Designing a nanobody against a Deinococcus DUF4926 protein

A glutamate set beside a patch of leucines and valines was the most distinctive residue of this site, a charged group on a largely greasy stretch of β-strands. The target was a DUF4926 domain-containing protein from Deinococcus, possibly a single domain of it, and the binder was a nanobody. Every structure and every statement about binding here comes from computational prediction, with nothing measured.

Target sequence: MTEWTSYAAGMELLDTVRLNQDLPNKGLRAGAVGVIVEVYTSPDYAYEVEFVNDDGSTNVMLPLRQEQLDPM

Starting nanobody: QVQLQESGGGLVQAGGSLRLSCAASGRTSGILFIGWFRQAPGKEREFVATVLWASGKLVYADFVKGRFTLSRDNAKNMVYLQMNSLKPEDTAVYYCGAQVLEDNGGTLYPYDYWGQGTQVTVSS

The predicted pose of the binder on its target:
Amino acid sequence: MTEWTSYAAGMELLDTVRLNQDLPNKGLRAGAVGVIVEVYTSPDYAYEVEFVNDDGSTNVMLPLRQEQLDPM
Amino acid sequence: QVQLQESGGGLVQAGGSLRLSCAASGRTSGILFIGWFRQAPGKEREFVATVLWASGKLVYADFVKGRFTLSRDNAKNMVYLQMNSLKPEDTAVYYCGAQVLEDNGGTLYPYDYWGQGTQVTVSS
């Protein structure tokens, strides 16, 4: 059920996403841009996101849930 | 603007190998990733392998596992795809593609850039 499941998940590998909340413990603010580099489906959907600093360097990579991310 | 140029495609027998090269030039700030995508006749373009530009992290499509290896030469802004154990179903036009964050009206947006494509044909 790839098509229906894709709509339900809303996001997939290599999608560019924007953080929609501050994560001060991780040095991230709402609006930070990242790329989905891995998708986890069990028990719930989660996304490994690589965030990029303004200067082009790697900021941080961490797992997040769909509700923490806005698609771009 | 980023310009991408592919090379290394050709005709090869099943079980053979090819190495594709992508030369990236022009403005390189804001690159999120550069990688390889492919399109077979009558099919949608699909992801093959990519490198996250900031971290150097490599990401592969599931079908690639163990057969293709992506690498990068930072000094030359080159991205390579070593393709081994090729099968007829790997026949496609292979595109180098990049996603780049660019300021548009005060907001950063992702834009896609594509090379011209290089034909890979795997005969049985």

Residues were numbered sequentially along each chain, without an antibody numbering scheme. The glutamate was the target's Glu50, and the greasy patch comprised its Leu13, Leu14, Val35 and Val37. In the starting model, the nanobody's framework residues Phe37 and Phe47 lay against target Leu14, and its CDR1 residues Leu32 and Phe33 against target Val35. CDR2 covered the target's Val37 and Glu50, while CDR3 reached its Thr16, Arg18, Val33 and Met72.

All mutations were in the nanobody. Each design was made from, and compared with, the best one so far, called the baseline.

1. With G30S, A54P and L108V, predicted affinity fell. Position 30 in CDR1 made no lasting contact as glycine or serine, and position 108 in CDR3 kept its backbone hydrogen bond to target Arg18. In CDR2, Ala54 had rested on the target's Ser57 and Thr58, and proline also reached its Val52 and Gly56. Meanwhile the binder's Phe47 lost touch with target Leu13. Proline restricts the backbone and may have shifted the loop, though its effect was not isolated. The starting nanobody remained the baseline.

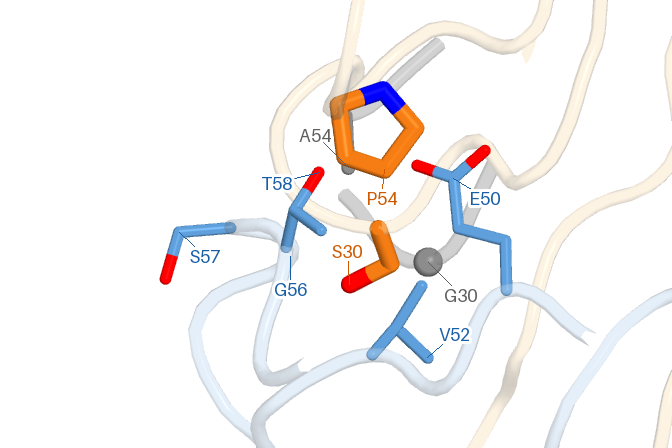
A54P and G30S near the target's Glu50, Val52 and Gly56 to Thr58, with old side chains in gray, new ones in orange and target residues in blue. Each close-up shows one of several predicted models, with close polar atoms joined by dashes; the text counts only contacts that most of the models share.

2. S55R, L101R and P110G gave a far poorer predicted binder, which could not be placed reliably on the target and was discarded. Ser55 in CDR2 had hydrogen-bonded to the target's Glu50 and Thr58. In CDR3, Leu101 had lain against target Val33, and Pro110 against target Thr16 and Met72. Arginine can pair with glutamate, but it needs much more room than serine. The other two mutations gave up nonpolar contacts, so any of the three could have done the damage.

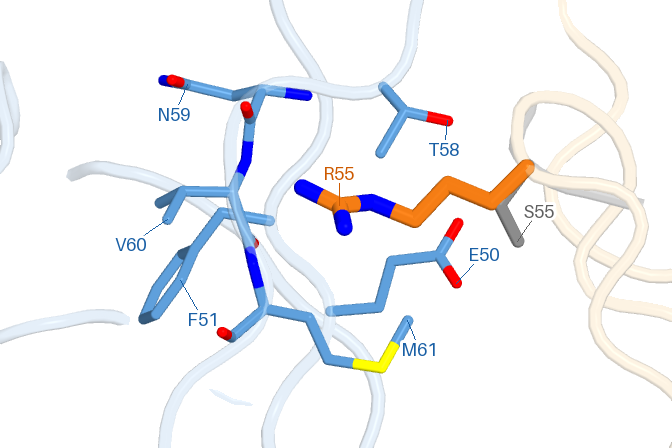
S55R, overlaid on the baseline's pose, with the target's Glu50, Phe51 and Thr58 to Met61.

3. L52V and P110V lowered predicted affinity, and the baseline stood. The binder's Leu52, in CDR2, had spanned the target's Val35, Val37 and Glu50. Valine, one carbon shorter, lost the first of these and only grazed the others. Val110 kept proline's contacts with target Thr16 and Met72, which made the shorter reach at position 52 the likelier cause.

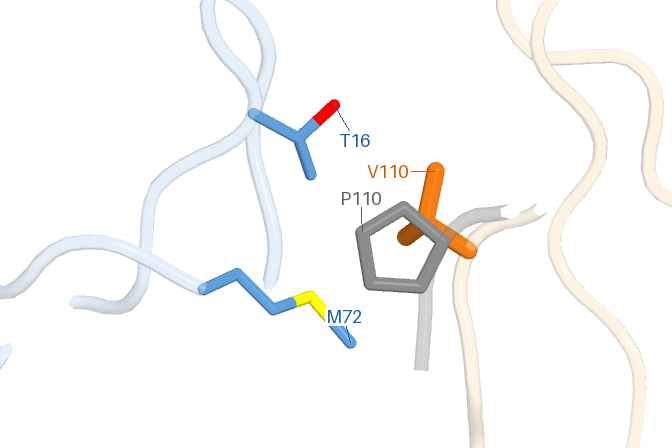
P110V beside the target's Thr16 and Met72.

4. S29D, K57Y and Q99L left predicted affinity about level, and none was kept. Position 29 in CDR1 stayed clear of the target. In CDR2, Tyr57 took over lysine's contacts with the target's Val37 and Met61. In CDR3, Gln99 had hydrogen-bonded to target Thr16, whereas leucine, with no polar group on its side chain, merely brushed the target's Trp4, Leu14 and Thr16. The mutations may all have been neutral, or a gain may have cancelled a loss.

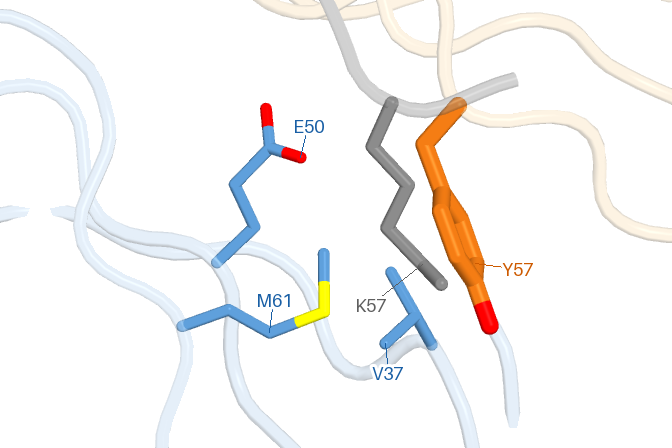
K57Y with the target's Val37, Glu50 and Met61.

5. The design carrying A54V, K57W and P110A was a poorer predicted binder and was dropped. Val54 met the target's Gly56 and Asn59, where alanine had met its Ser57 and Thr58. Trp57 still covered target Val37 and Met61. Ala110 kept target Thr16 but no longer reached Met72. That lost nonpolar contact was a plausible cost, although the shift at position 54 could also have contributed.

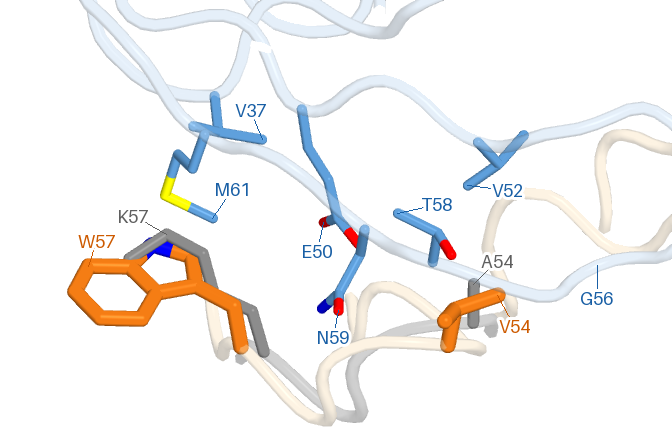
A54V and K57W among the target's Val37, Glu50, Val52, Gly56, Thr58, Asn59 and Met61.

6. After F33M and L52Y, predicted affinity fell steeply and no dependable complex emerged, so the baseline was unchanged. The binder's Phe33 had lain across the target's Leu14 and Val35, and its Leu52 had shared the same Val35. Methionine replaced a rigid ring with a flexible chain, while tyrosine added bulk close by. Together they probably spoiled the fit in the middle of the greasy patch.

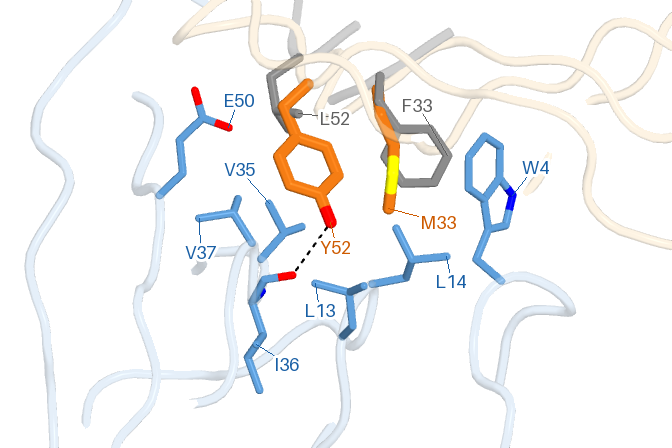
L52Y and F33M facing the target's Trp4, Leu13, Leu14, Val35 to Val37 and Glu50.

7. With K57Y and Q99N, predicted affinity rose, and this design became the baseline. Tyr57 again lay against the target's Val37 and Met61, where a flat ring offers a broader nonpolar surface than a lysine chain. Asn99 lost glutamine's hydrogen bond to target Thr16 and touched it only lightly, so that bond was evidently dispensable. Design 4 had contained the same tyrosine without a gain. Either Asn99 helped here, or Asp29 or Leu99 had masked a benefit there.

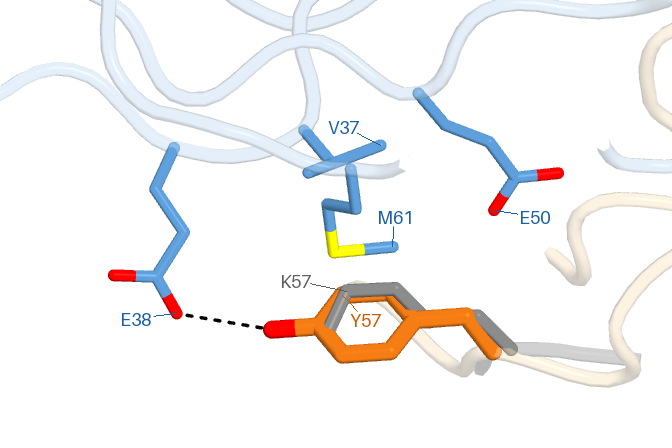
K57Y with the target's Val37, Glu38, Glu50 and Met61.

8. L52Q, D103N and Y111T made a better predicted binder, and all three were carried forward. Gln52 preserved leucine's contacts with the target's Val35, Val37 and Glu50, and added a hydrogen bond to that glutamate. Glutamine suited such a boundary, since its methylene groups can lie against valines while its amide donates to a carboxylate. The binder's Val59 also gained contact with target Leu14. Positions 103 and 111 in CDR3 had no persistent contact before or after, leaving Gln52 the most visible explanation, though an unproven one.

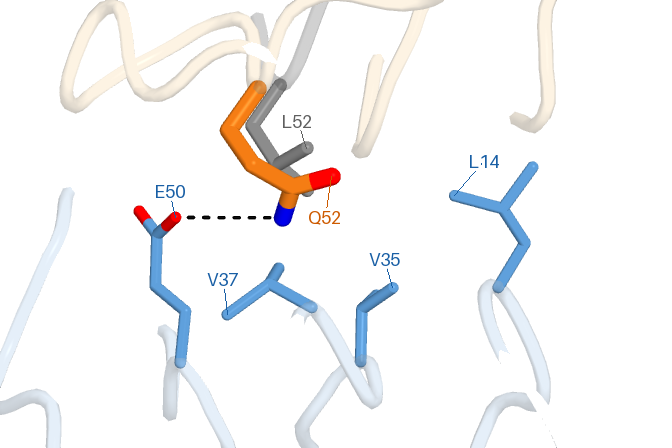
L52Q with the target's Leu14, Val35, Val37 and Glu50.

9. W53A, E102V and D112M raised predicted affinity, giving a new baseline. The contacts did not explain the gain. Neither position 53 in CDR2 nor positions 102 and 112 in CDR3 touched the target steadily, and the binder's Leu108 even lost its backbone hydrogen bond to target Arg18. Removing two negative charges may have eased the approach to an acidic target, or the loops may have settled differently.

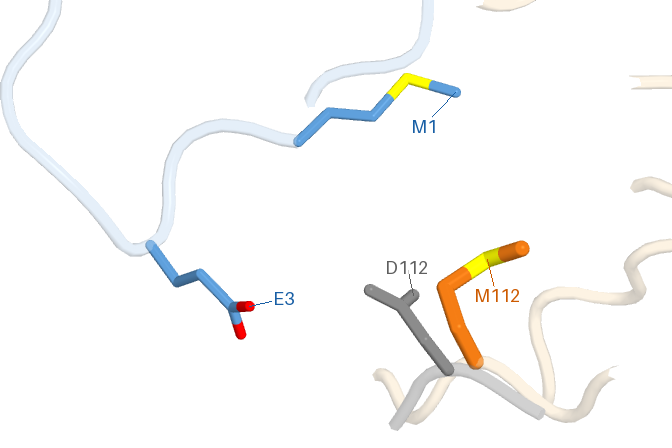
D112M with the target's Met1 and Glu3.

10. Under Y57K and V59A, predicted affinity fell, and neither was retained. By this stage the baseline's Tyr57 touched the target's Val37, Glu38 and Met61 and hydrogen-bonded to Glu38. Lysine formed a salt bridge with Glu38 and kept Val37, but lost Met61. Val59 in CDR2 had nestled against the target's Leu13, Leu14 and Val37, whereas alanine only skimmed Leu13. The binder's Leu108 regained its bond to target Arg18. Apparently the two polar gains could not repay the lost packing.

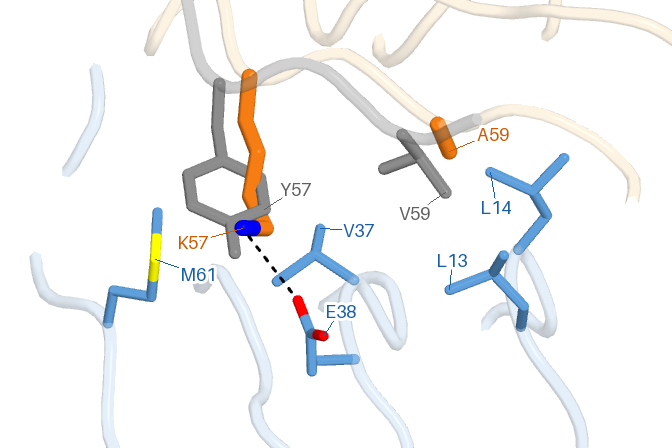
Y57K and V59A over the target's Leu13, Leu14, Val37, Glu38 and Met61.

11. S55K and P110F sent predicted affinity sharply down, left the binding mode uncertain and were set aside. The binder's Ser55 had hydrogen-bonded to target Glu50, and its Pro110 had fitted against target Thr16 and Met72. Both replacements were much larger and may have crowded the interface. As in design 2, a long basic residue at 55 came with a change at 110, so the two effects could not be separated.

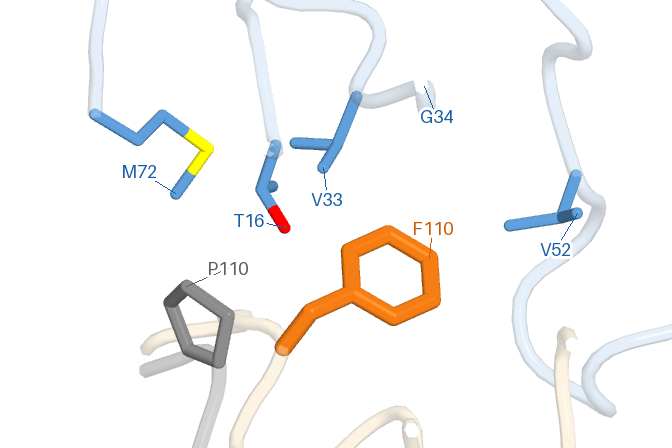
P110F amid the target's Thr16, Val33, Gly34, Val52 and Met72.

12. T50Y, Q52R and A54K, all in CDR2, produced a much poorer predicted binder with no trustworthy placement, and the baseline held. Thr50 had sat against target Leu14, Gln52 had joined the target's valines to its Glu50, and Ala54 had lightly touched target Glu50 and Gly56. All three side chains grew considerably. Any attraction between the new positive charges and the glutamate was presumably outweighed by crowding.

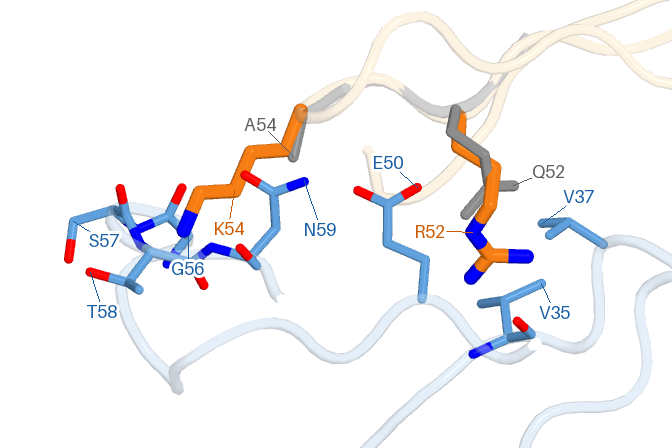
Q52R and A54K, overlaid on the baseline's pose, with the target's Val35, Val37, Glu50 and Gly56 to Asn59.

13. With Y57W and N99I, predicted affinity dropped a long way, the complex became doubtful, and the design was rejected. Tryptophan lacked the hydroxyl with which Tyr57 could bond to target Glu38, and isoleucine put a branched nonpolar group where Asn99 had grazed target Thr16. Yet Trp57 in design 5 and Leu99 in design 4 had both allowed a docked complex. The size of this loss may therefore have depended on the combination or on the mutations accumulated since.

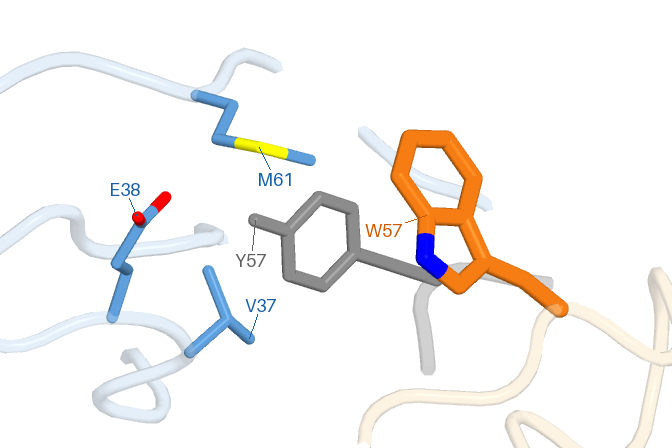
Y57W with the target's Val37, Glu38 and Met61.

14. Q52L and V102L yielded a poorer predicted binder, so Gln52 and Val102 stayed. Leu52 still touched the target's Val35, Val37 and Glu50 but could not hydrogen-bond to the glutamate, and the binder's Tyr57 no longer packed against target Glu38. Position 102 remained out of steady contact. This came close to testing position 52 alone, and it supported the inference from design 8 that the amide mattered.

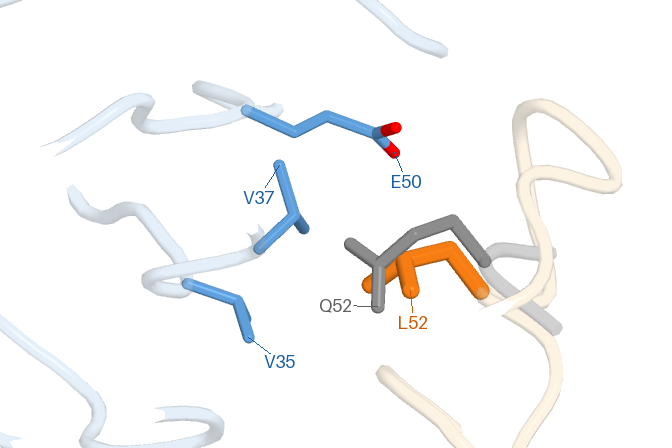
Q52L with the target's Val35, Val37 and Glu50.

15. L32V and F33I caused a large fall in predicted affinity, with no credible docking, and were not kept. In CDR1, Leu32 had covered the target's Val35 and Val52, and Phe33 its Leu14 and Val35. Both replacements were hydrophobic, but smaller and branched next to the backbone. The result suggested that this patch required reach and shape as well as greasiness.

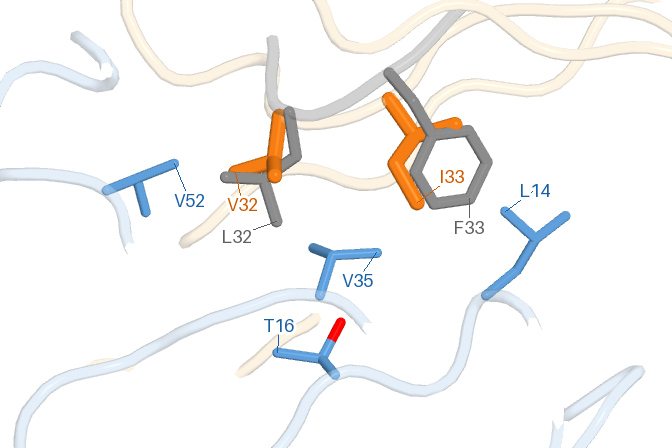
F33I and L32V with the target's Leu14, Thr16, Val35 and Val52.

16. The combination of L32F, N99D and P110G was a far poorer predicted binder that found no reliable position, and the baseline was retained. Phenylalanine added bulk where Leu32 had met the target's Val35 and Val52, and aspartate put a charge where Asn99 had brushed target Thr16. Glycine removed the ring that had touched target Thr16 and Met72, and probably loosened CDR3. Both designs containing Gly110 had fared very badly, though each carried other suspects.

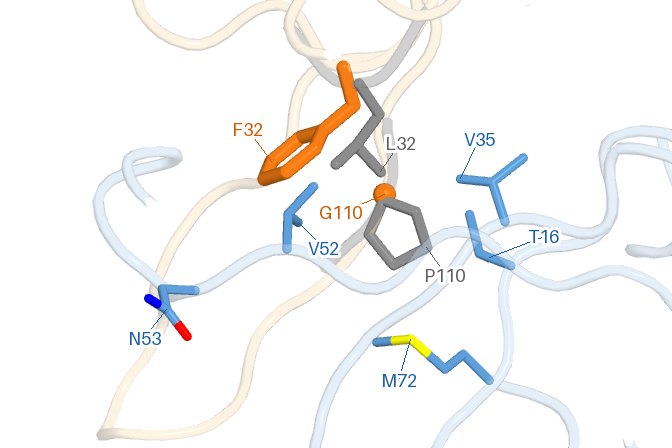
L32F and P110G, overlaid on the baseline's pose, with the target's Thr16, Val35, Val52, Asn53 and Met72.

17. L32D, T50N and Y57V cut predicted affinity severely, gave no convincing complex and were discarded. Aspartate placed a charge where Leu32 had faced the target's Val35 and Val52, a costly setting for a group that prefers water. Asparagine lacked the methyl group that Thr50 could offer target Leu14. Valine had neither the length nor the hydroxyl that Tyr57 had brought to target Met61 and Glu38. Each was a plausible cause.

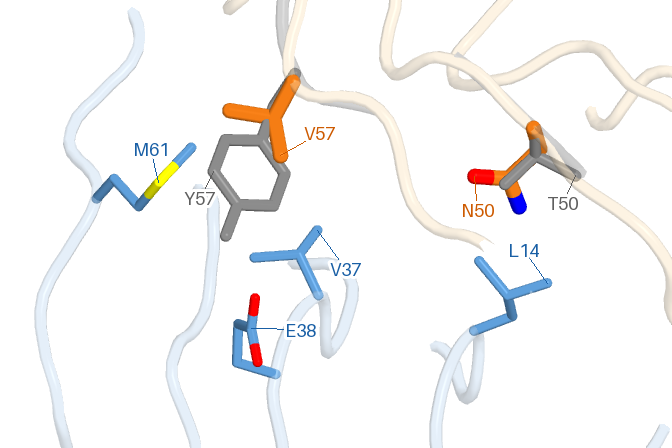
Y57V and T50N, overlaid on the baseline's pose, with the target's Leu14, Val37, Glu38 and Met61.

18. With F33I and Y57G, predicted affinity fell heavily and the binder's placement was unresolved, leaving the baseline in place. One aromatic ring had covered the target's Leu14 and Val35, the other its Val37, Glu38 and Met61. Losing both probably uncovered too much of the site. Every design that replaced Phe33 had suffered a large loss, although none changed it alone.

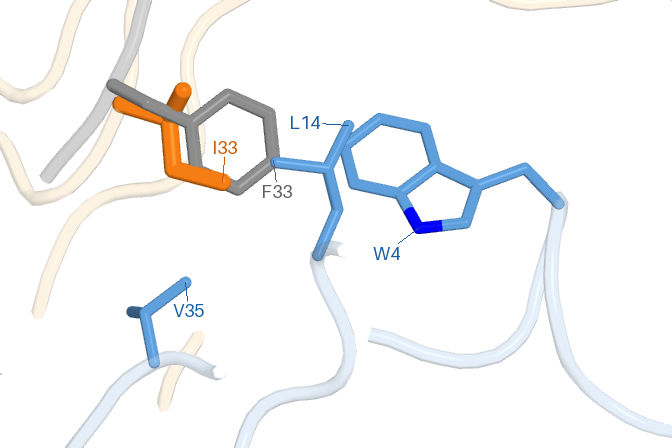
F33I with the target's Trp4, Leu14 and Val35.

The best design overall was design 9, a far better predicted binder than the start, with a confidently modelled interface. It carried L52Q, W53A, K57Y, Q99N, E102V, D103N, Y111T and D112M.

Final nanobody: QVQLQESGGGLVQAGGSLRLSCAASGRTSGILFIGWFRQAPGKEREFVATVQAASGYLVYADFVKGRFTLSRDNAKNMVYLQMNSLKPEDTAVYYCGANVLVNNGGTLYPTMYWGQGTQVTVSS

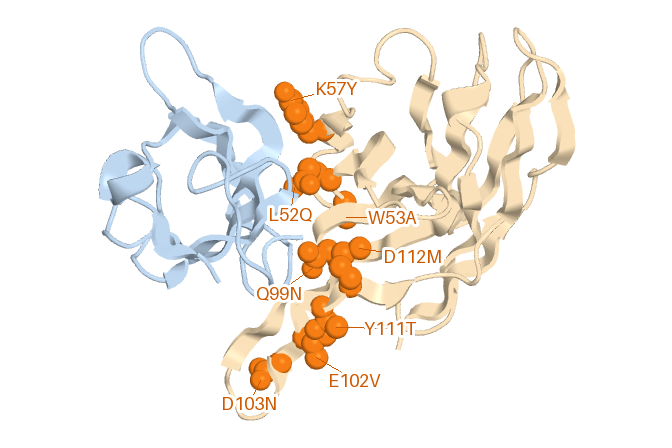
The whole final complex, with the target in pale blue, the nanobody in pale orange and the side chains that differ from the start as orange spheres.

The predictions favored close nonpolar cover of the target's Leu13, Leu14, Val35 and Val37. The binder supplied it with leucine at 32, phenylalanine at 33 and 47, threonine at 50 and valine at 59. At the margins, its Phe37 met target Met1, its Leu101 met target Val33, and its compact Pro110 met target Thr16 and Met72.

For the target's glutamates, the predictions favored neutral hydrogen-bond donors. Gln52 and Ser55 served Glu50, and Tyr57 served Glu38, with the glutamine and tyrosine also covering nearby hydrophobic residues. Hydrogen bonds to target Thr16 and Arg18 appeared optional.

Because mutations came in groups, the warnings applied to patterns more than to single residues. The predictions argued against shrinking the side chains over the greasy patch, putting charge on it, placing glycine at binder position 110, or forcing long basic or bulky residues into CDR2 around the target's Glu50.